Client: The target is SlyB protein from Flavobacterium, possibly just one domain of it, and the starting design is a 68-residue minibinder.

Target sequence: MKAHLLLLLLTIAPFAASAQFSSAQRQMNMSNNIVRQQNQMSLQIQRQQRDLANYSSMLATTENKLRTAEKKNEKLSRKLKEKQADLALKQERLSNLKNNNSPEKNITTAEKKTTEAEKKVRETNTKIQTTASQITALKSELEATKKEQEALKAKKEEKKRLKKEKKEAGE

Starting design: SLQEEHKRLMRALQKVDDKIIDLELDGDPADAEELDRLKREEKQIQVQIQINSHLMFIAEERAEAGAA

Structure prediction before any mutation:
């Protein structure tokens, strides 16, 4: 008996597929048409703002890459000076060994160390040239991205101005 | 705030990139696995920066809608 009462309370009385449903259906159809038009305008605005956010993100990460490349180039320049000083010491030792008619084994060993030091200087110079090319490329990328972002901002501001003029004229 | 998260992400990116520079300049083959890990972390932070930029866009859209 009491379980049947609970089941009756759970059977929610169905409601009215009356003229109210017919009127609600017409209002929903009109509302859907208005929402669709507003959604199309909103999607265009969202696309522009998304693109601006993407450019802002690209600018931030590209600026950091440029900072990083410049810092790398400074460290490489210091390494080059150290390796050039090491080469100069090895060249002086080789010259002294030759001038003193030192044993050929000692001269050959010093020539090998000098050649290895020359290679390290060349390798460091190559890394500096590669990093300098990266810096130039990053500066060009940053400039291009800034121009694209500014063009999109100007387009957005022109649309905002036109929308404001239409609103004021329609009053 | 989303602006504070952006600054946090940018600082984290700078720290990771500074470590990458140091390992690349040393050129020690023993660091290859750590270098790969740091490069993956760098990419993850860059993705987080992009996601945070889009969240800032969503927050601006909601503020404008609420003001209307």
């Amino acid at each position: 008996m009491k379980a049947h009462l609970l089941l009756l309370l759970l059977t929610i009385a169905p409601f009215a597929a009356s003229a109210q449903f017919s009127s609600a259906q017409r209002q929903m159809n009109m509302s859907n048409n208005i929402v669709r038009q507003q959604n199309q305008m909103s999607l265009q605005i969202q696309r522009q703002q998304r693109d601006l956010a993407n450019y802002s993100s690209m600018l931030a990460t590209t600026e950091n890459k440029l900072r990083t490349a410049e810092k790398k180039n400074e460290k490489l320049s210091r390494k080059l000076k150290e390796k050039q000083a090491d080469l100069a010491l090895k060249q002086e030792r080789l010259s002294n060994l030759k001038n003193n008619n030192s044993p050929e084994k000692n001269i050959t060993t010093a020539e090998k160390k000098t050649t290895e030091a020359e290679k390290k200087v060349r390798e460091t110079n190559t890394k500096i040239q590669t990093t300098a090319s990266q810096i130039t490329a990053l500066k060009s990328e940053l400039e291009a991205t800034k121009k694209e972002q500014e063009a999109l901002k100007a387009k957005k501001e022109e649309k905002k101005r036109l929308k404001k003029e239409k609103k004021e004229a329609g009053e | 705030s989303l602006q504070e998260e952006h600054k946090r992400l940018m600082r984290a990116l700078q720290k990771v990139d500074d470590k990458i520079i140091d390992l690349e300049l040393d050129g020690d083959p023993a660091d290859a696995e750590e270098l790969d890990r740091l490069k993956r972390e760098e990419k993850q932070i860059q993705v987080q920066i992009q996601i945070n930029s889009h969240l800032m866009f969503i927050a601006e859209e909601r503020a404008e809608a609420g003001a209307a």

Where does the binder sit?

Consultant: Its two helices lie along a mostly helical stretch of the target. Binder helix 2 faces the part around target R50, A53, S57 and T61, while helix 1 runs from target A60 and N64 to a basic patch of R67, K71, K72, K75 and K79. Every structure and outcome here is computed, and none rests on a binding measurement.

Client: Each step mutates the best design so far and is compared with it. What do L25Y and D26R do in helix 1?

Consultant: Predicted binding is far weaker. Binder L25 nestles against target K72, K75 and L76, with a backbone hydrogen bond to K79, whereas tyrosine keeps only packing against K75 and K79. Binder R26 finds no lasting partner and brings positive charge near target lysines. Either mutation could be responsible.

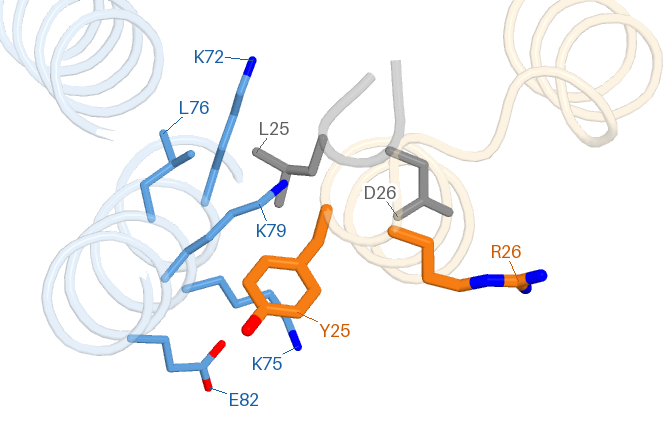
L25Y and D26R near target K72, K75, L76 and K79, with old side chains gray, new ones orange and target residues blue. Dashes in these pictures mark polar contacts in a single prediction; the text follows the consensus of the predictions, so the two can differ.

Client: What about Q50N with E61D, in helix 2?

Consultant: The pair scores below the start. Binder N50 hydrogen-bonds to target S57, which Q50 only grazes, and D61 to target Q49, but binder S53 loses its packing against target A53. New hydrogen bonds evidently don't guarantee a gain.

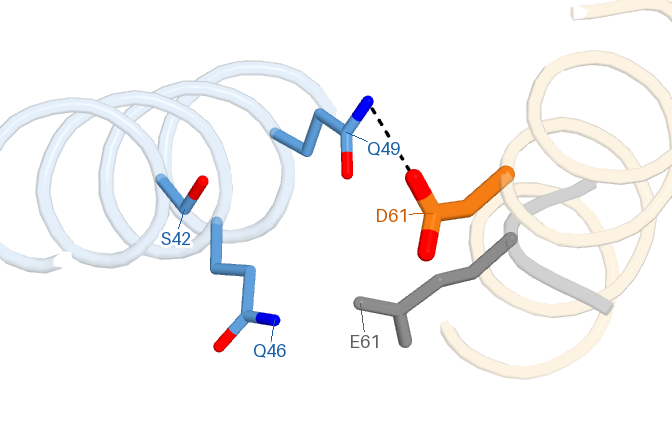
E61D beside target S42, Q46 and Q49.

Client: And L25E alone?

Consultant: Predicted binding is reduced. Glutamate touches only target K79, giving up K72, K75 and L76, and binder I21 also loses K72. An acid might seem suited to lysines, but their long hydrocarbon stems and L76 probably offer a better surface for leucine.

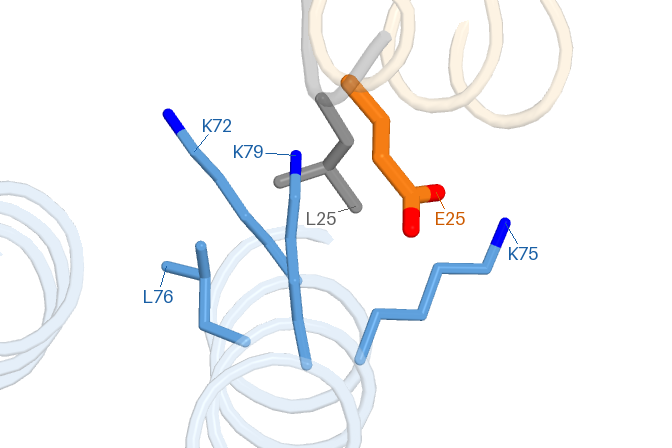
L25E with target K72, K75, L76 and K79.

Client: How do Q46E and H54F fare in helix 2?

Consultant: They score above the start, and both are carried forward. Binder H54 rests on target R50, while phenylalanine covers A53 as well. Binder E46 only brushes target T61, where glutamine packs. The broader nonpolar contact is a plausible cause, though the mutations aren't separated.

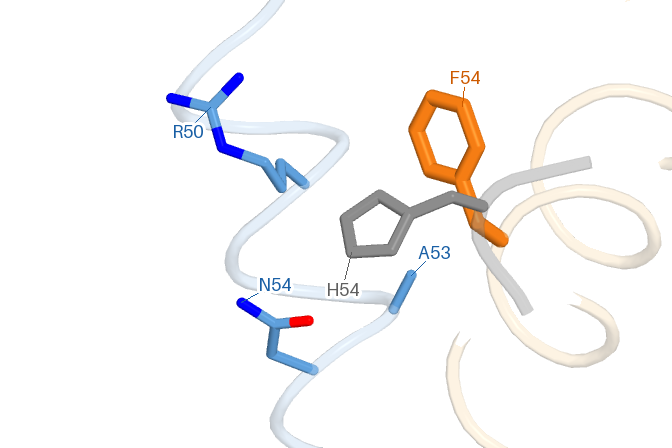
H54F with target R50, A53 and N54.

Client: What happens with Q50S?

Consultant: It is a poorer predicted binder. Binder Q50 now lies against target S57, and serine swaps that packing for a hydrogen bond. As with asparagine, a shorter side chain may cover this surface less well.

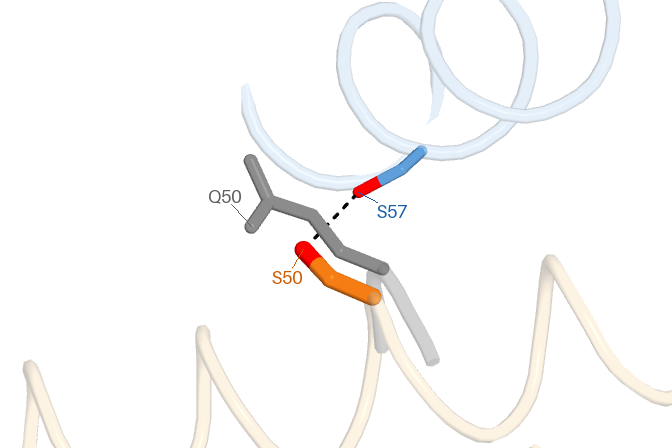
Q50S next to target S57.

Client: And D17Y, in helix 1?

Consultant: The calculation strongly disfavors it. Binder D17 hydrogen-bonds to target N64, but with tyrosine the complex cannot be placed with confidence, so its new contacts are unknown. A bulky ring may not fit between the helices.

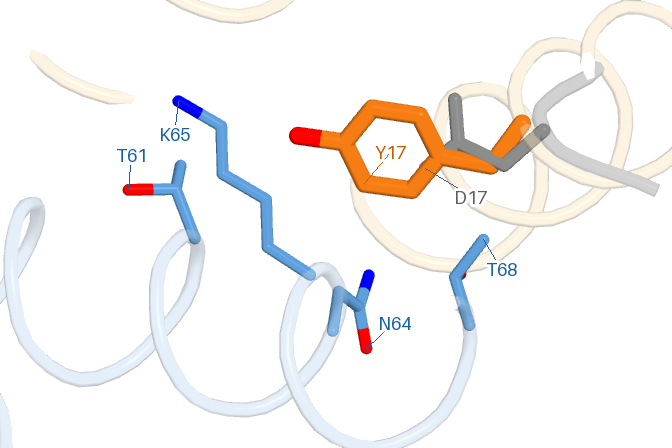
D17Y among target T61, N64, K65 and T68.

Client: What comes of F57Y with E64S, in helix 2?

Consultant: Predicted binding is essentially unchanged. Binder F57 contacts target Q49, L52 and A53; tyrosine gives up A53 but hydrogen-bonds to K156. Binder S64 drops the glutamate's faint contact with target K156 and K160. Neither mutation is kept.

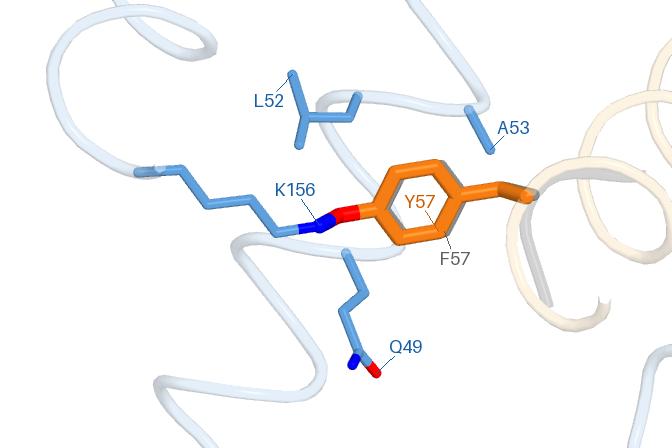
F57Y with target Q49, L52, A53 and K156.

Client: What does Q14K do in helix 1?

Consultant: Predicted binding is improved, and K14 stays in. Both glutamine and lysine lean on target R67, and binder L25 and Q50 actually lose some packing. The contacts don't explain the gain, especially with a positive charge placed beside an arginine.

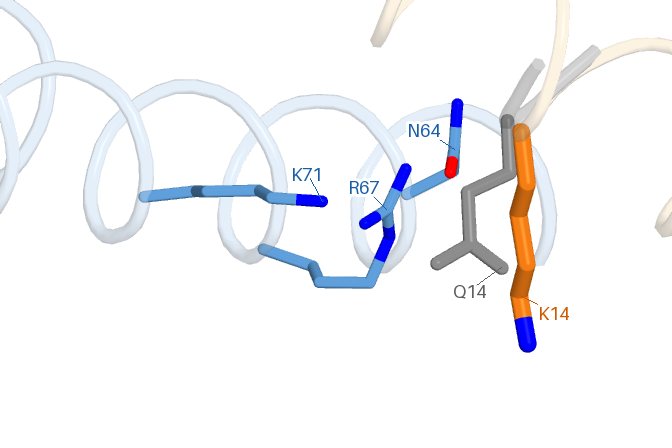
Q14K near target N64, R67 and K71.

Client: And I49V with E61D?

Consultant: They score about level with the best design so far and aren't adopted. Binder V49 preserves isoleucine's packing on target S57 and T61. Binder D61 hydrogen-bonds to target Q49 but loses the salt bridge E61 now makes with K156. Together, these conservative changes seem tolerated.

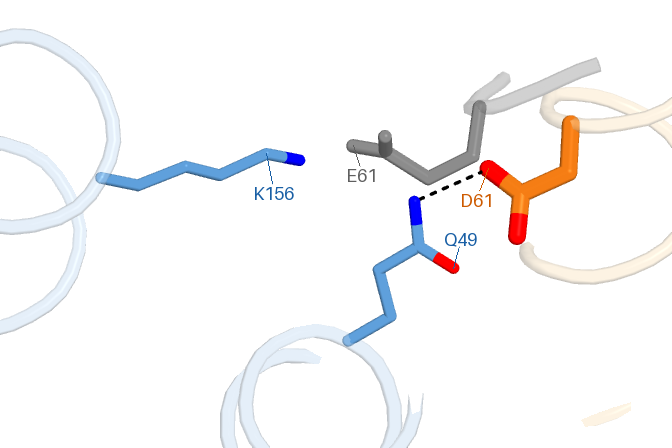
E61D with target Q49 and K156.

Client: What about K19R in helix 1 with I51E in helix 2?

Consultant: This is a better predicted binder, and both mutations are retained. Neither position holds a stable target contact before or after. The binder repositions, however: its I21 gains target K71, and its F54 and E61 make new contacts with target Q49. The benefit looks indirect and can't be assigned to either mutation.

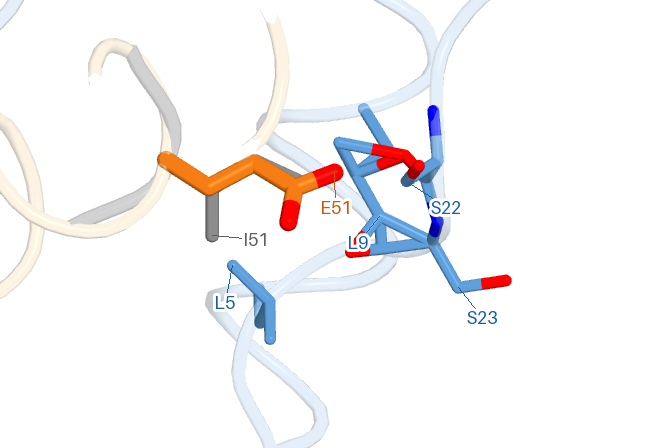
I51E with target L5, L9, S22 and S23, the old binder overlaid on the new pose.

Client: How does F57Y do by itself?

Consultant: Predicted binding stays about the same, so F57 remains. Tyrosine keeps phenylalanine's current contacts with target L52, A53 and S56, adding Q49 as the pose moves. The shared aromatic ring probably does the work.

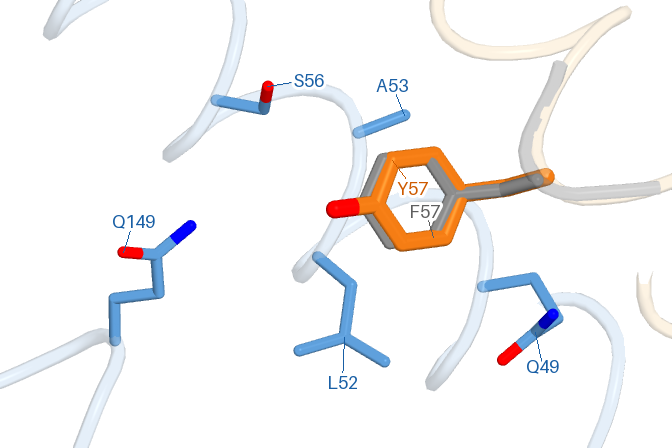
F57Y with target Q49, L52, A53, S56 and Q149.

Client: And I21P with V47A?

Consultant: They score far below the best design so far. Binder I21 spans target T68, K71 and K72; proline loses K71, as does binder D18's packing. Binder position 47 has no consistent target contact either way. Proline, lacking a backbone NH, likely distorts helix 1, although V47A may contribute.

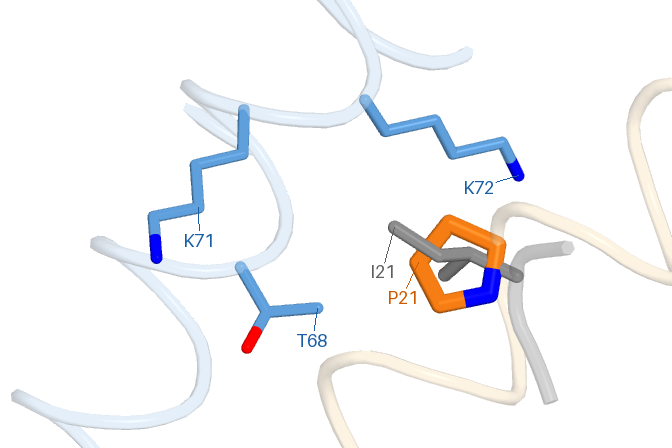
I21P against target T68, K71 and K72.

Client: What is the effect of L13T with L55T?

Consultant: Predicted binding is greatly reduced. Binder L13 presses against target N64, which threonine scarcely reaches, while position 55 stays off the interface. The pose moves, and binder M10 and I49 lose target A60 and S57, respectively. Threonine is less helix-friendly than leucine, so the binder's own fold may also suffer.

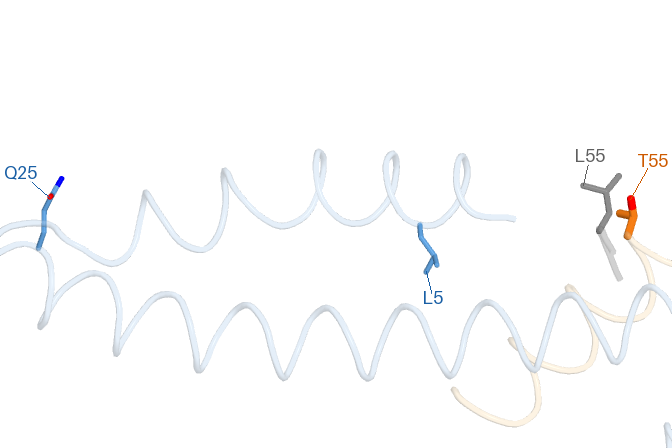
L55T with target L5 and Q25.

Client: And I58L, in helix 2?

Consultant: It scores about the same and isn't kept. Binder I58 has no regular partner, and leucine merely skims target Q49, consistent with a peripheral position.

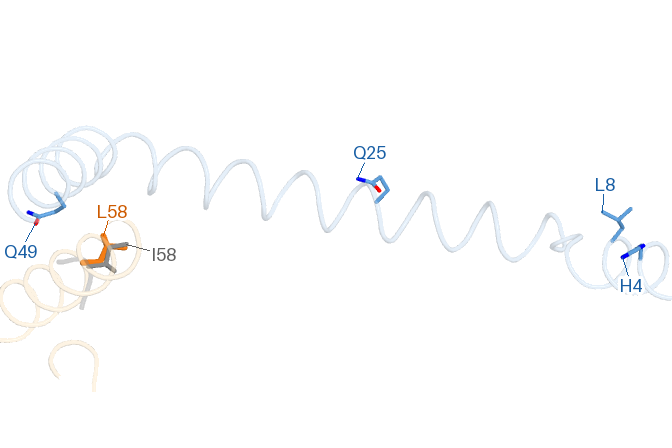
I58L near target H4, L8, Q25 and Q49.

Client: What about I49Q?

Consultant: It is a much poorer predicted binder. Binder I49 sits on target S57 and T61, but glutamine moves to A60. Binder M10 loses A60, and Q50 loses its hydrogen bond to target N54. Since valine is tolerated, this spot seems to suit a branched, nonpolar side chain.

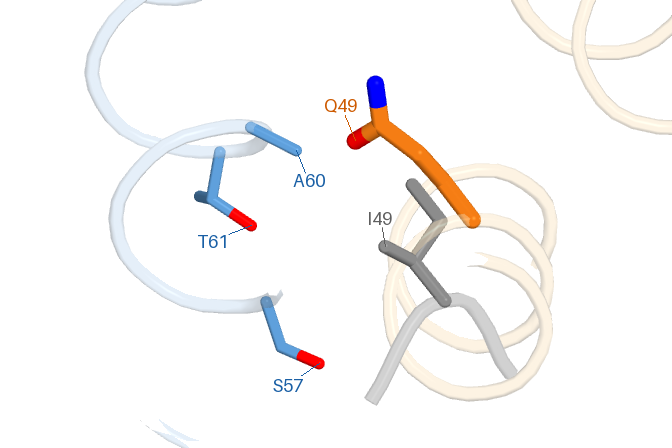
I49Q with target S57, A60 and T61.

Client: How does D17N fare?

Consultant: Predicted binding is much weaker. Like aspartate, asparagine hydrogen-bonds to target N64 and touches T68, though the pose shifts and binder I21 loses target K71. Those contacts hardly explain so large a drop. Both N17 and Y17 remove a negative charge near the basic patch, which may be the cause.

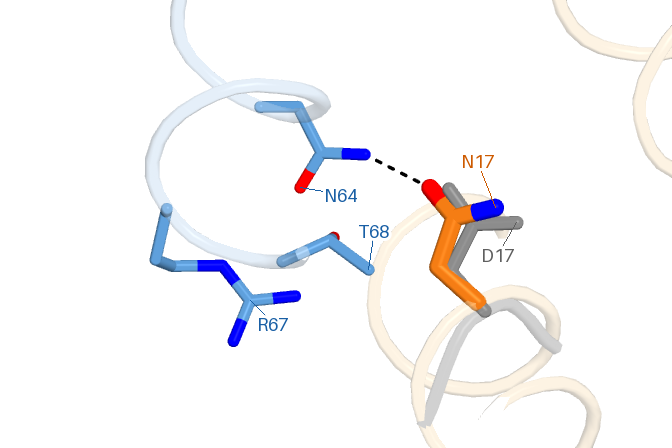
D17N with target N64, R67 and T68.

Client: And L25A with E64Q?

Consultant: The pair is heavily disfavored by the calculation. Binder A25 loses leucine's hold on target K72 and L76, touching K75 and K79 instead. Binder Q64 forfeits the salt bridge E64 now forms with target K160. Either could matter, but every replacement of L25 so far loses K72 and L76 and accompanies a poorer prediction.

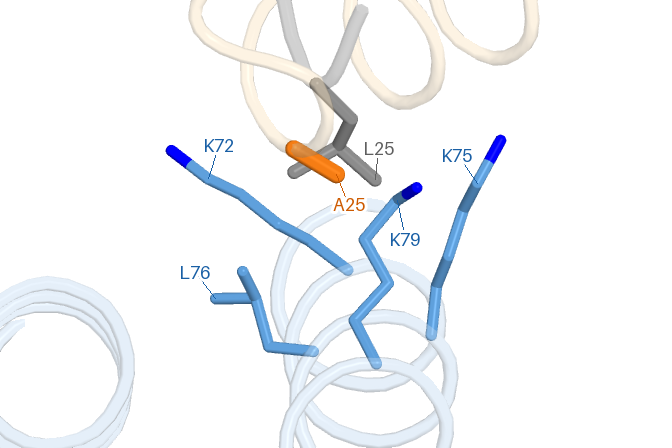
L25A with target K72, K75, L76 and K79.

Client: What does K14M do?

Consultant: Predicted binding is practically unchanged, and K14 stays. Methionine sheds both the packing and the like-charge proximity to target R67, only glancing off N64. Those effects may cancel, and a positive charge doesn't appear essential here.

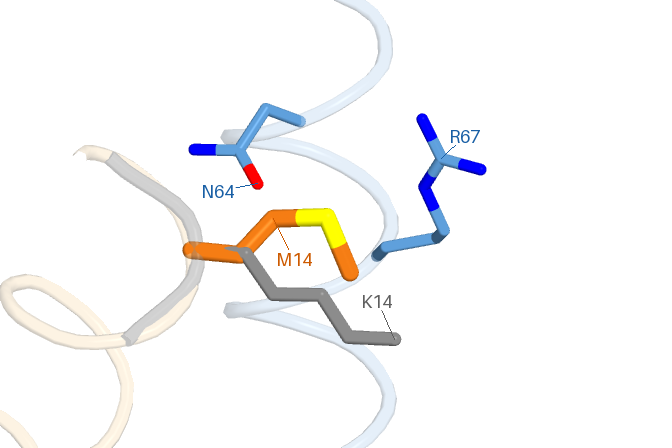
K14M near target N64 and R67.

Client: And D18F with E61S?

Consultant: Predicted binding is weaker. Binder F18 packs against target T68 and K71 but cannot replace aspartate's salt bridges to R67 and K71. Binder S61 still hydrogen-bonds to target Q49, yet loses the K156 salt bridge and packing on M41, I45 and Q49. Lost charge pairing is a likely cost, from either position or both.

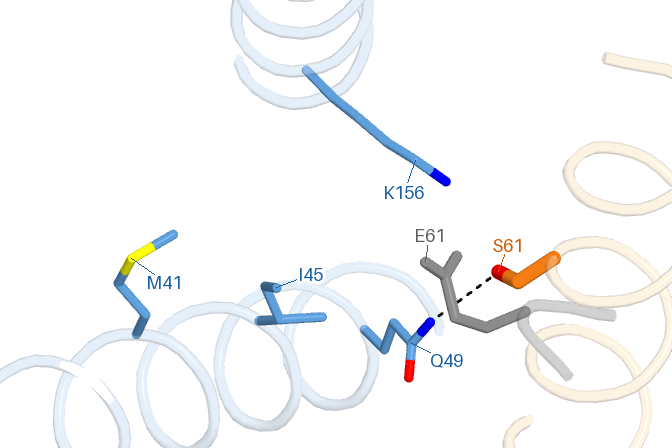
E61S with target M41, I45, Q49 and K156.

Client: Which design is best overall?

Consultant: The one carrying Q14K, K19R, Q46E, I51E and H54F. It scores far above the start, and its interface is modelled with confidence.

Final design: SLQEEHKRLMRALKKVDDRIIDLELDGDPADAEELDRLKREEKQIEVQIQENSFLMFIAEERAEAGAA

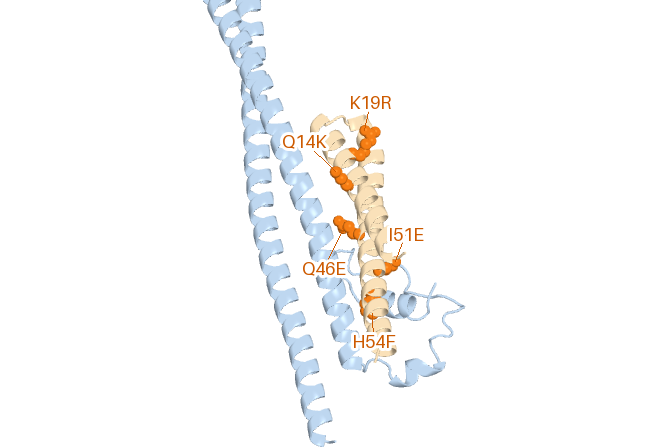
The final complex, with the target pale blue, the binder pale orange and side chains that differ from the start as orange spheres.

Client: So what does this target want from a binder?

Consultant: On helix 1, the predictions favor acids and aliphatic side chains along the basic patch. The clearest cases are binder D17 at target N64 and T68, and binder L25 against K72, K75 and L76. Binder L13, D18 and I21 also look worth preserving, though they change only in paired mutations. Binder D22 and E24 form further, untested salt bridges.

On helix 2, they favor a branched nonpolar residue at 49 for target S57 and T61, glutamine at 50, and aromatic rings at 54 and 57 around target A53. Binder E61 and E64 pair with target K156 and K160, with less evidence that they are needed.

The predictions argue against neutralizing D17, making position 49 polar, shortening Q50 or putting proline in helix 1. They also discourage trading L25's packing for charge complementarity, or assuming that an added hydrogen bond makes up for lost packing.